Target, Arabidopsis thaliana homoarginine-6-hydroxylase 2-ODD-C23.2: MVIYHRKVVFTYVRAKRFYHFLNIEMVTDFKSLLPVIDISPLLAKCDDFDMAEDAGVVEVVGKLDRACRDVGFFYVIGHGISDDLINKVKEMTHQFFELPYEEKLKIKITPTAGYRGYQRIGVNFTSGKQDMHEAIDCYREFKQGKHGDIGKVLEGPNQWPGNPQEYKDLMEKYIKLCTDLSRNILRGISLALGGSPYEFEGKMLRDPFWVMRIIGYPGVNQENVIGCGAHTDYGLLTLINQDDDKTALQVKNVDGDWIPAIPIPGSFICNIGDMLTILSNGVYQSTLHKVINNSPKYRVCVAFFYETNFEAEVEPLDIFKEKHPRKETSQVAKRVVYGQHLINKVLTTFANLVENS

Starting binder, an 88-residue miniprotein: SEELIKQAEWLLLEVKYLIFEARMLMEQGDLEEARRLLQEATELINKAQEIVDRALKLNPDSEEAKRLLEEVKKLIDRLERLLEEIKN

Computed backbone of the complex, before any changes:
């Protein structure tokens, strides 16, 4: 039985009314306030032109709307990606990060590698604070010249580990599945906002860029080590595949409290980003989150970021301005060029890496 | 090839969007505009069918191209039914 301070009494009554005061008692850790959404009814119909009328889809859409209006984070189950694949992604990532440092450096991030590759522990900073993780940065590959001078910085192939040998093929399959899953969730989110299923697949959104951060958090024997400082995600939607034996991810709720995102095996954690906030005309707000490590175990997190087209100029969609005229858009109302922002972040991050090496 | 599959996918997406908008216009009684959108969707689906057929000639074993061909057939049937519904 977990008892918290005075706010817990109010939360206890709401939780008990919803689940076991209406039949929810110590079934789970009652500090878990993130909704769990089974999206299988959405996926069964997401390619059908009449999906918006399906009763199962309508139910999922309602749950997505409530989650995105509230905390902006939720677990996704019924997503159709096998447990074997999800676990193998983490297992092979563990194997890579266990290699000697000199082996990992063979794929180190460099400008000539398109700013793709391995970053050692302790060279990343968020809001001026050191992040205690190592990572591999990957980006969608594209043909030379496709994105003009702005995109030239990121040209070239990803640097995949050669050990484990199957790593590249596994991750490319995983990325395709995550891309498809994210698009299908966004069809549900589009319906939740009152649009067609395809509002996030318009001309500047239908050929999405993606980012993947493959992150390793070393084990710690002290409390409250910052694995990743508080931030919001920039794109549309993030899918998080993490080790399931320790809670490190924390999410800031609408009351301003940090709540734990307790891992649920076989699920993704899914959250909305800044571009979705802009596109929805502020109806859905991206959510501050951080990683605080208290575990002696090494922990892997594979984060997939579903973005806009590289060249997208992002502004509120007209349909959502009409349906949701409420706005808090002074700075965000200006057009944001996704690719330019990404490149600026990439160059700034790399400059800091070099300075702190 | 992979580029043909992507082109077909984008055309089919536009077709689905046009169908959704046309159905909303039909519910509002704006049948002239709904017909215009469905005719535009018909032009796009025919173009998508040609592209999928080319992709299948290049790689007859492409599961993606086979799925797109089935989707094209479903959308053609749907477009024909909607255009007939507007006539009545």
């Amino acid at each position: 039985m977990v008892i918290y301070h005075r706010k817990v009494v109010f939360t206890y009554v709401r939780a008990k009314r919803f689940y076991h005061f209406l039949n929810i008692e110590m079934v789970t850790d009652f500090k878990s306030l993130l909704p769990v959404i089974d999206i299988s009814p959405l996926l069964a119909k997401c390619d059908d032109f009449d999906m918006a009328e399906d009763a199962g889809v309508v139910e999922v859409v309602g749950k997505l709307d409530r989650a995105c209006r509230d905390v902006g984070f939720f677990y996704v189950i019924g997503h159709g990606i096998s447990d074997d694949l999800i676990n193998k992604v983490k297992e092979m990532t563990h194997q890579f990060f266990e290699l000697p440092y000199e082996e990992k450096l063979k794929i180190k991030i460099t400008p000539t590698a398109g700013y793709r590759g391995y970053q050692r522990i302790g060279v990343n900073f968020t809001s001026g604070k050191q992040d205690m993780h190592e990572a591999i940065d990957c980006y969608r590959e594209f043909k030379q010249g496709k994105h003009g001078d702005i995109g030239k910085v990121l040209e070239g192939p990803n640097q995949w580990p050669g050990n484990p040998q199957e790593y590249k093929d596994l991750m490319e399959k995983y990325i395709k599945l995550c891309t498809d899953l994210s698009r299908n969730i966004l069809r549900g989110i589009s319906l939740a906002l009152g649009g067609s299923p395809y509002e996030f697949e318009g001309k500047m959104l239908r050929d999405p860029f993606w980012v993947m951060r493959i992150i390793g958090y070393p084990g710690v024997n002290q409390e409250n080590v910052i694995g990743c400082g508080a931030h919001t995600d920039y794109g549309l939607l993030t899918l998080i595949n993490q080790d399931d034996d320790k809670t490190a991810l924390q999410v800031k709720n609408v009351d301003g409290d940090w709540i734990p995102a307790i891992p649920i095996p076989g699920s993704f954690i899914c959250n909305i980003g800044d571009m979705l906030t802009i596109l929805s005309n502020g109806v859905y707000q991206s959510t501050l989150h951080k990683v605080i490590n208290n575990s002696p175990k090494y922990r892997v997190c594979v984060a997939f970021f579903y973005e806009t087209n590289f060249e997208a100029e992002v502004e509120p969609l007209d349909i959502f301005k009409e349906k949701h005229p409420r706005k808090e858009t002074s700075q965000v109302a200006k057009r944001v060029v996704y690719g330019q922002h990404l490149i600026n972040k990439v160059l700034t991050t790399f400059a800091n890496l070099v300075e702190n090496s | 090839s992979e580029e043909l599959i992507k082109q077909a996918e984008w055309l089919l997406l536009e077709v689905k969007y046009l169908i959704f908008e046309a159905r909303m216009l039909m519910e509002q009684g704006d049948l002239e505009e709904a017909r215009r959108l469905l005719q535009e969707a018909t032009e796009l689906i025919n173009k998508a069918q040609e592209i999928v057929d080319r992709a299948l000639k290049l790689n007859p074993d492409s599961e993606e191209a086979k799925r797109l061909l089935e989707e094209v057939k479903k959308l053609i049937d749907r477009l024909e039914r909607l255009l007939e519904e507007i006539k009545n």

The site consisted mostly of loops. The binder's first helix lay along target Ser196, Pro197 and Tyr198, between Arg206 and Asp207 at one end and Glu53 at the other, while its third helix met target Phe49. All structures and binding effects described here were computed, not measured. Each step edited the template, the best design up to that point.

The first step, Met24Tyr with Arg81Gln, changed residues in the first and third helices that had no stable target contact. It yielded a looser predicted binder. The model could not place it reliably, leaving the cause unclear.

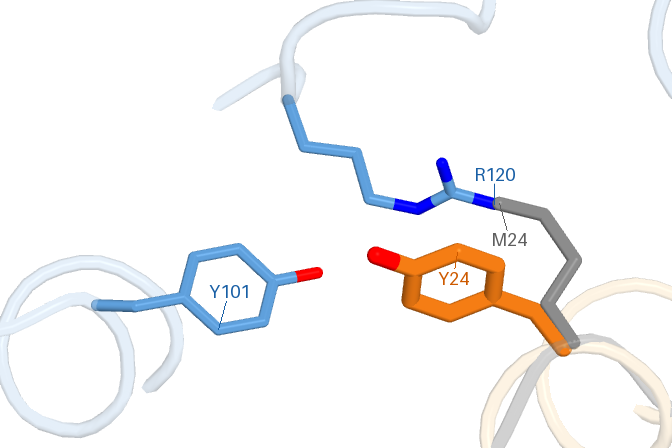
Met24Tyr near target Tyr101 and Arg120, with the old binder superposed on the new pose (old side chain gray, new orange, target residues blue). These views use one predicted model apiece and draw its polar contacts as dashes; the text goes by what most predictions agree on, which may be fewer bonds.

Arg81Gln was then paired with Lys6Arg, replacing a first-helix lysine near the like-charged target Arg140. The predicted outlook was positive, and both edits entered the template. Arg6 lay near target Arg140 and Lys146, and Gln81 stayed free, so the contacts did not explain the gain.

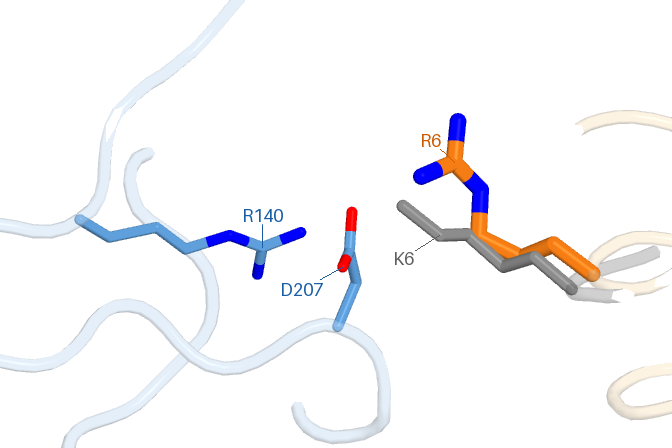
Lys6Arg beside target Arg140 and Asp207.

Arg6Gln and Leu13Lys replaced that arginine and a first-helix leucine resting against target Tyr198, Glu201 and Arg206. The model expected greatly diminished binding and found no dependable pose. Putting a charge where leucine had packed was the likelier cause, though neither edit was isolated.

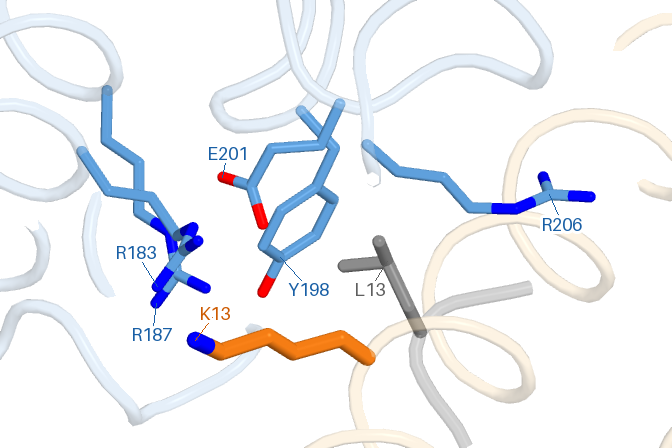
Leu13Lys among target Arg187, Tyr198, Glu201 and Arg206.

Arg6Lys, near target Arg140 and Lys146, was assessed with Met24Leu, outside the interface. The computed verdict was a slight gain, and both were kept. Lys6 remained near Arg140 but not Lys146, while Leu24 found no partner. Since the opposite edit at position 6 had also accompanied a gain, the cause was uncertain.

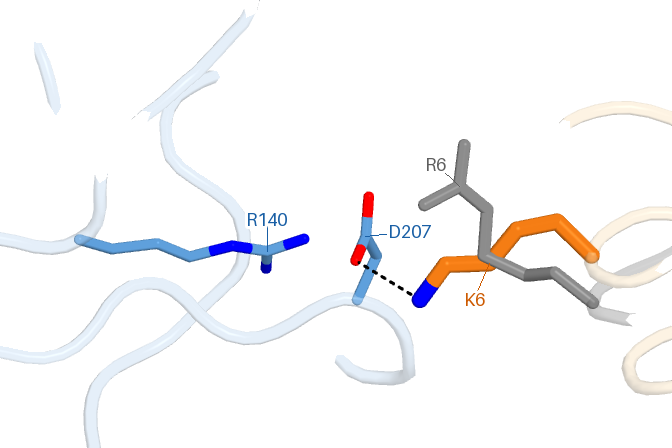
Arg6Lys beside target Arg140 and Asp207.

Leu24Met and the third-helix edit Arg67Glu altered residues that did not engage the target. They produced a looser binder in the model. Neither new residue made contact, and the loss went unexplained, since binder Glu3 gained a salt bridge to target Lys143 and binder Trp10 a hydrogen bond to the target Arg206 backbone.

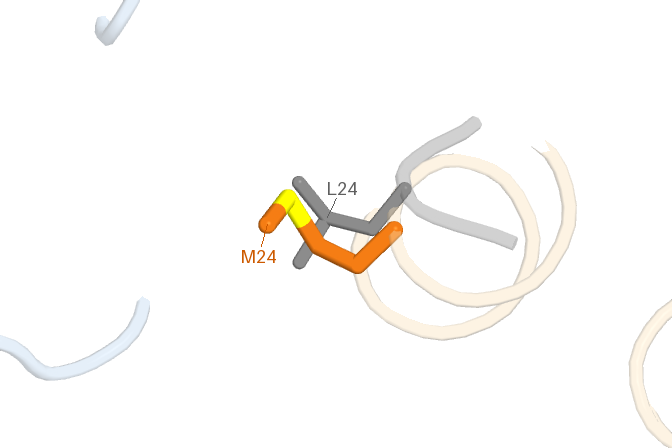
Leu24Met, with no target residue close enough to draw.

Leu24Met next accompanied Phe20Tyr, at a first-helix ring lying on target Ser196 and Pro197. The modelled outlook was slightly positive, and the pair joined the template. Tyr20 kept the same partners and Met24 had none, leaving no evident reason.

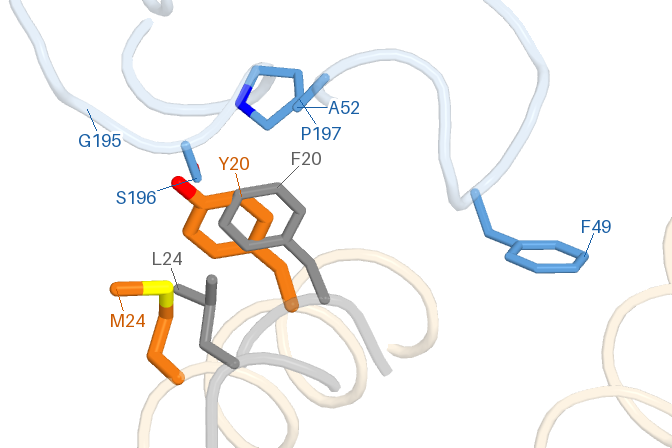
Phe20Tyr and Leu24Met, with target Phe49, Ala52, Ser196 and Pro197.

Tyr20Phe removed that ring's hydroxyl, while Glu21Gln neutralized an acid near target Glu199. Given these edits, the model expected diminished binding. Phe20 still covered target Ser196 and Pro197, and Gln21 held nothing. Removing an apparent repulsion should have helped, so the contacts offered no explanation.

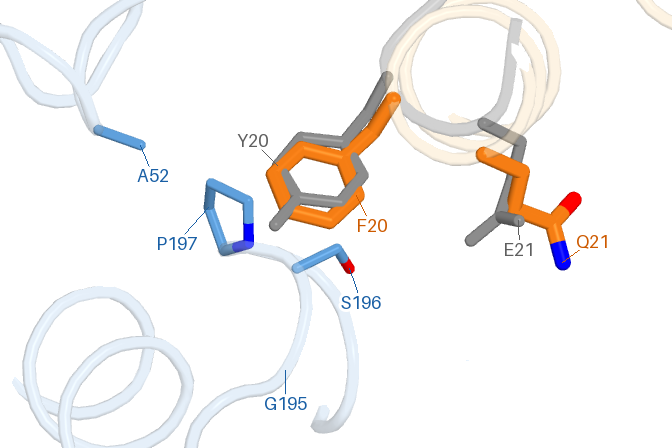
Tyr20Phe and Glu21Gln, with target Ala52, Gly195, Ser196 and Pro197.

Tyr20Phe was also evaluated with Lys6Glu, reversing a charge that grazed target Asp207. The predicted verdict was a large loss, with no reliable placement. Because earlier templates had tolerated Phe20, suspicion fell on Glu6, which target Asp207 might have repelled.

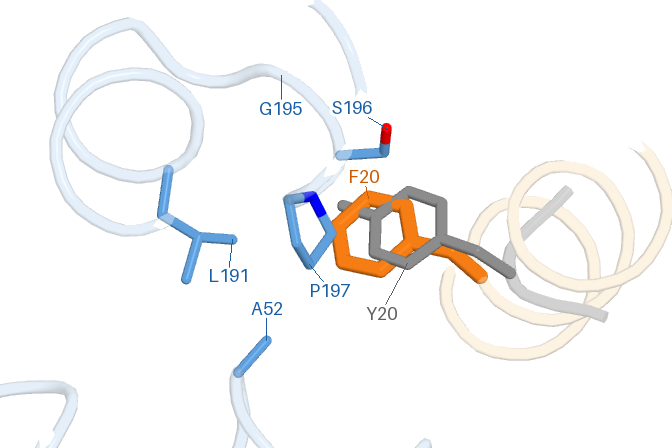
Tyr20Phe, with target Ala52, Leu191, Ser196 and Pro197.

Ile19Met, at a first-helix position without a steady partner, was combined with Tyr20Phe. This yielded a binder predicted to be about equal to the template, which stood. Met19 and binder Arg23 reached target Phe49, but binder Leu75 and Arg78 left it. Together with shifts around target Arg206 and Asp207, this suggested an even exchange.

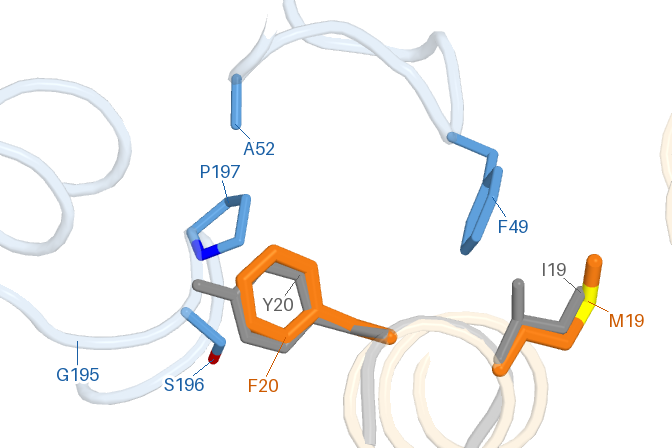
Tyr20Phe and Ile19Met, with target Phe49, Ser196 and Pro197.

Ile19Phe put a ring at the same unengaged position, again with Tyr20Phe. The computed outlook was neutral, and neither edit was kept. Phe20 packed as before, and Phe19 made no lasting contact, so its bulk apparently went unused.

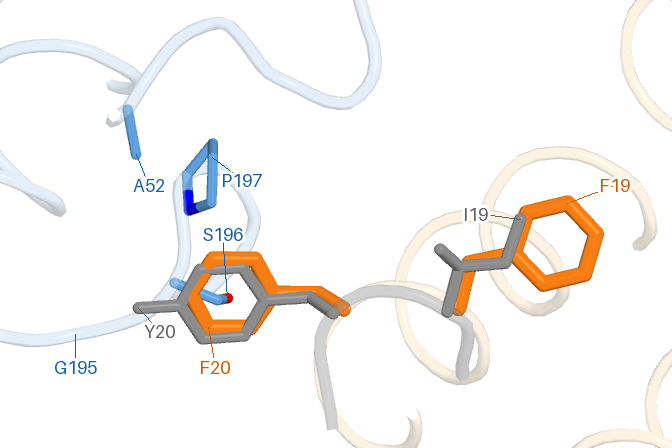
Tyr20Phe and Ile19Phe, with target Ala52, Ser196 and Pro197.

Glu14Asp shortened an unpaired first-helix acid, alongside Tyr20Phe over target Ser196 and Pro197. The model expected improved binding, and both edits were carried forward. Asp14 formed a salt bridge with target Arg206, while the ring's partners were unchanged. The bridge probably supplied the gain, the shorter side chain holding its carboxylate in a more suitable place.

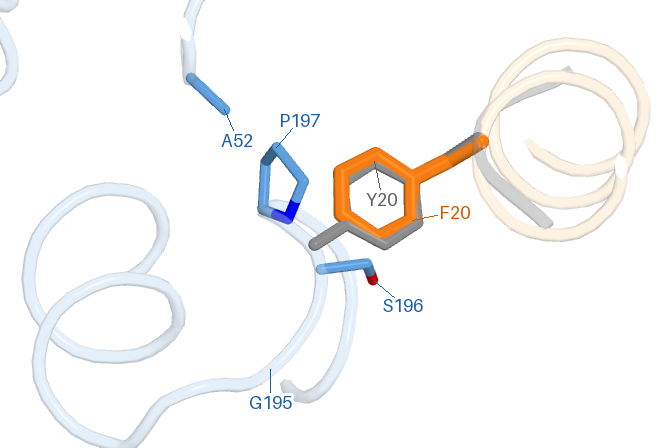
Tyr20Phe beside target Ala52, Gly195, Ser196 and Pro197.

Asp14Glu lengthened the bridging acid, and Tyr17Phe altered a first-helix ring touching target Ser196 and Tyr198. The modelled verdict was a large loss. Glu14 only brushed target Arg206, while Phe17 left Ser196 and lay against target Tyr198, Glu199, Glu201 and Gly202. Both the broken bridge and the shifted ring may have contributed.

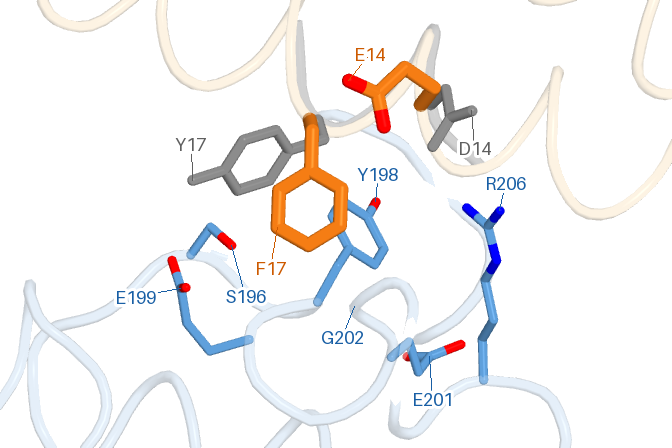
Tyr17Phe and Asp14Glu, with target Ser196, Tyr198, Glu201 and Arg206.

Asp14Glu was tried with Arg67Tyr, at a position clear of the target. The pair gave a looser predicted binder. Neither new residue held the target, and binder Tyr17 lost target Tyr198. The missing bridge to target Arg206 was the simplest explanation, and the milder loss suggested that Tyr17Phe had carried its own cost.

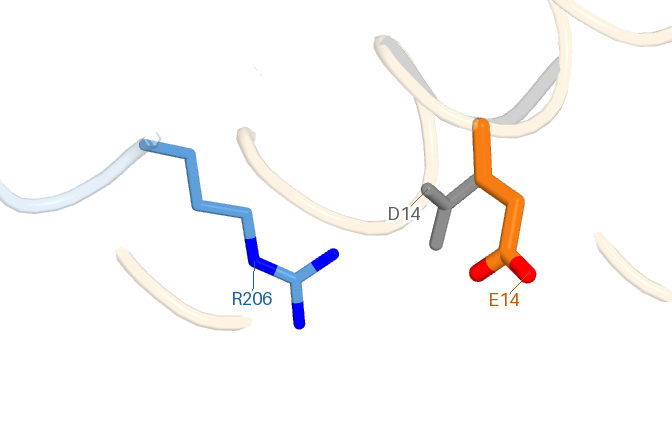
Asp14Glu beside target Arg206.

Trp10Arg, Leu13Ser, Asp14Tyr and Phe20Asn were made together along the first helix. Trp10 had rested on target Arg206 and Asp207, Leu13 on target Tyr198, Glu201 and Arg206, and Phe20 on target Ser196 and Pro197, while Asp14 had bridged to Arg206. The predicted outlook was strongly negative, and no trustworthy pose emerged. Giving up three hydrophobic side chains and the bridging acid probably dismantled the binding face, although no single edit could be blamed.

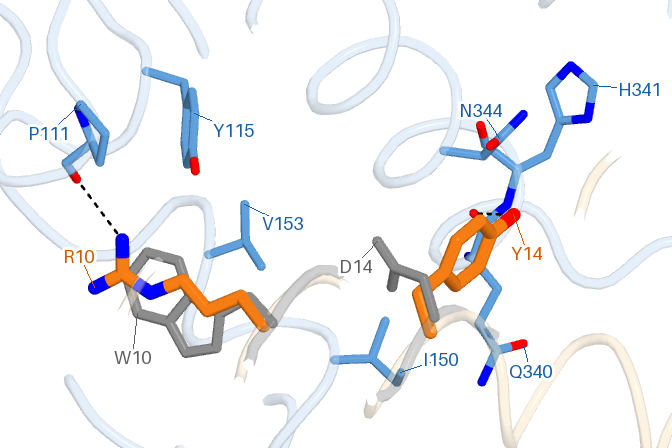
Asp14Tyr and Trp10Arg, with target Tyr115, Ile150, Gln340 and His341 and the old binder superposed on the new pose.

Glu27Arg reversed a first-helix charge near target Glu53, while Asp14Glu again lengthened the partner of target Arg206. Given this pair, the model expected diminished binding. Arg27 paired with Glu53 and binder Lys6 with target Asp207, but Glu14 let go of Arg206. The new bridges seemingly could not replace the old one.

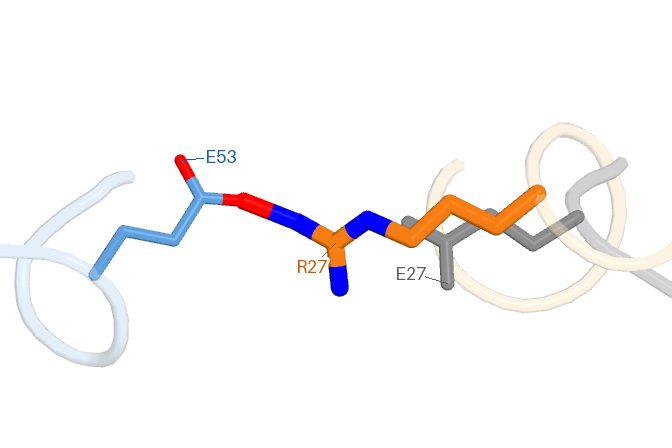
Glu27Arg beside target Glu53.

Arg23Lys exchanged a first-helix base that bridged to target Glu53, once more alongside Asp14Glu. The computed verdict was a loss. Lys23 preserved its bridge, and binder Lys16 gained a hydrogen bond to the target Asp47 backbone. However, Glu14 was unpaired, binder Trp10 left target Asp207 and binder Leu13 left target Glu201. The recurring separation from target Arg206 was a plausible cause, and the effect of Lys23 remained unresolved.

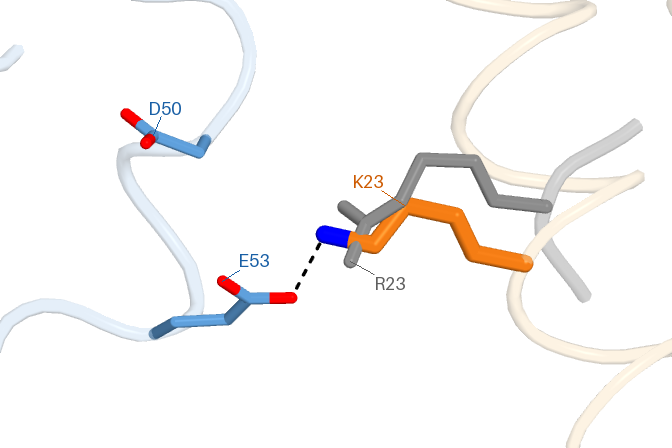
Arg23Lys beside target Asp50 and Glu53.

Glu9Asp, Phe20Trp, Glu21Tyr and Leu75Ala came in one step. Neither first-helix glutamate had a steady contact in this template, whereas Phe20 covered target Ser196 and Pro197, and third-helix Leu75 lay against target Phe49. The edits yielded a much tighter predicted binder, which became the template. Trp20 extended its reach to target Ala52 and Leu191, and Tyr21 rested on Ser196 while hydrogen bonding to target Glu199. Asp9 stayed free. Ala75 only grazed Phe49, but binder Ile19 now packed there and binder Arg23 bonded to its backbone. Binder Tyr17 lost target Ser196 and Tyr198. Broader aromatic coverage of the loop, with a hydroxyl suited to its acid, may have explained the gain, though no edit was isolated.

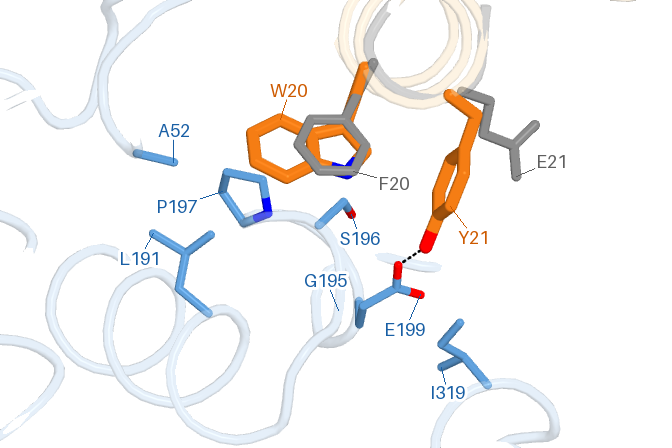
Phe20Trp and Glu21Tyr, with target Ala52, Leu191, Ser196, Pro197 and Glu199.

Leu13Ile and Trp20Phe changed the side chains lying on target Tyr198 and Pro197, respectively. With them came Glu27Arg, near target Glu53, and Gln81Arg, outside the interface. The modelled outlook was slightly positive, and all four were kept. Ile13 retained target Tyr198 and Glu201 but not Arg206, and Phe20 covered target Gly195, Ser196 and Pro197. Arg27 scarcely reached Glu53, and Arg81 stayed free. Binder Tyr17 regained Tyr198, and binder Lys16 bonded to the target Asp47 backbone. These contacts and the removal of a like charge near Glu53 may have outweighed the reduced reach of the ring.

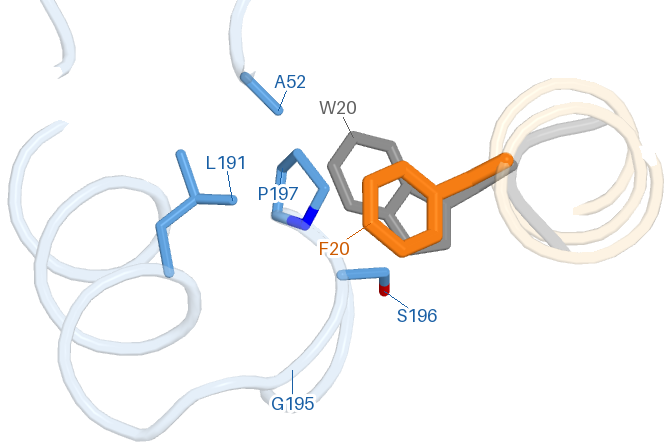
Trp20Phe, with target Ala52, Leu191, Gly195, Ser196 and Pro197.

This design was the best overall and was predicted to bind far better than the start, with a confidently modelled interface. Its net edits were Glu9Asp, Leu13Ile, Glu14Asp, Glu21Tyr, Glu27Arg and Leu75Ala.

Final binder: SEELIKQADWLLIDVKYLIFYARMLMRQGDLEEARRLLQEATELINKAQEIVDRALKLNPDSEEAKRLLEEVKKAIDRLERLLEEIKN

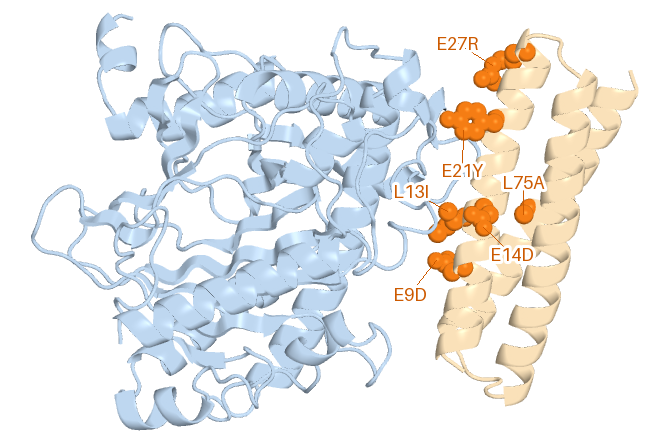
The final complex, with the target pale blue, the binder pale orange and side chains that differ from the start as orange spheres.

The predictions favored a helix with a hydrophobic and aromatic face along the target loop from Gly195 to Asp207. That face comprised binder Trp10 against target Arg206 and Asp207, leucine or isoleucine at position 13 and tyrosine at 17 against target Tyr198, and an aromatic ring at 20 over target Ser196 and Pro197. The best designs added Tyr21, bonded to target Glu199. The most consistent preference was for aspartate rather than glutamate at position 14, paired with target Arg206. Basic residues served the edges, with binder Lys6 meeting target Asp207, binder Arg23 meeting target Asp50 and Glu53, and binder Arg78 also meeting Asp50, while binder Lys16, Ile19 and Ala75 shared target Phe49. The predictions disfavored designs with an acid at position 6, a charged or small polar residue at 13, phenylalanine at 17, or polar replacements for the rings at 10 and 20, although each was seen only alongside other edits.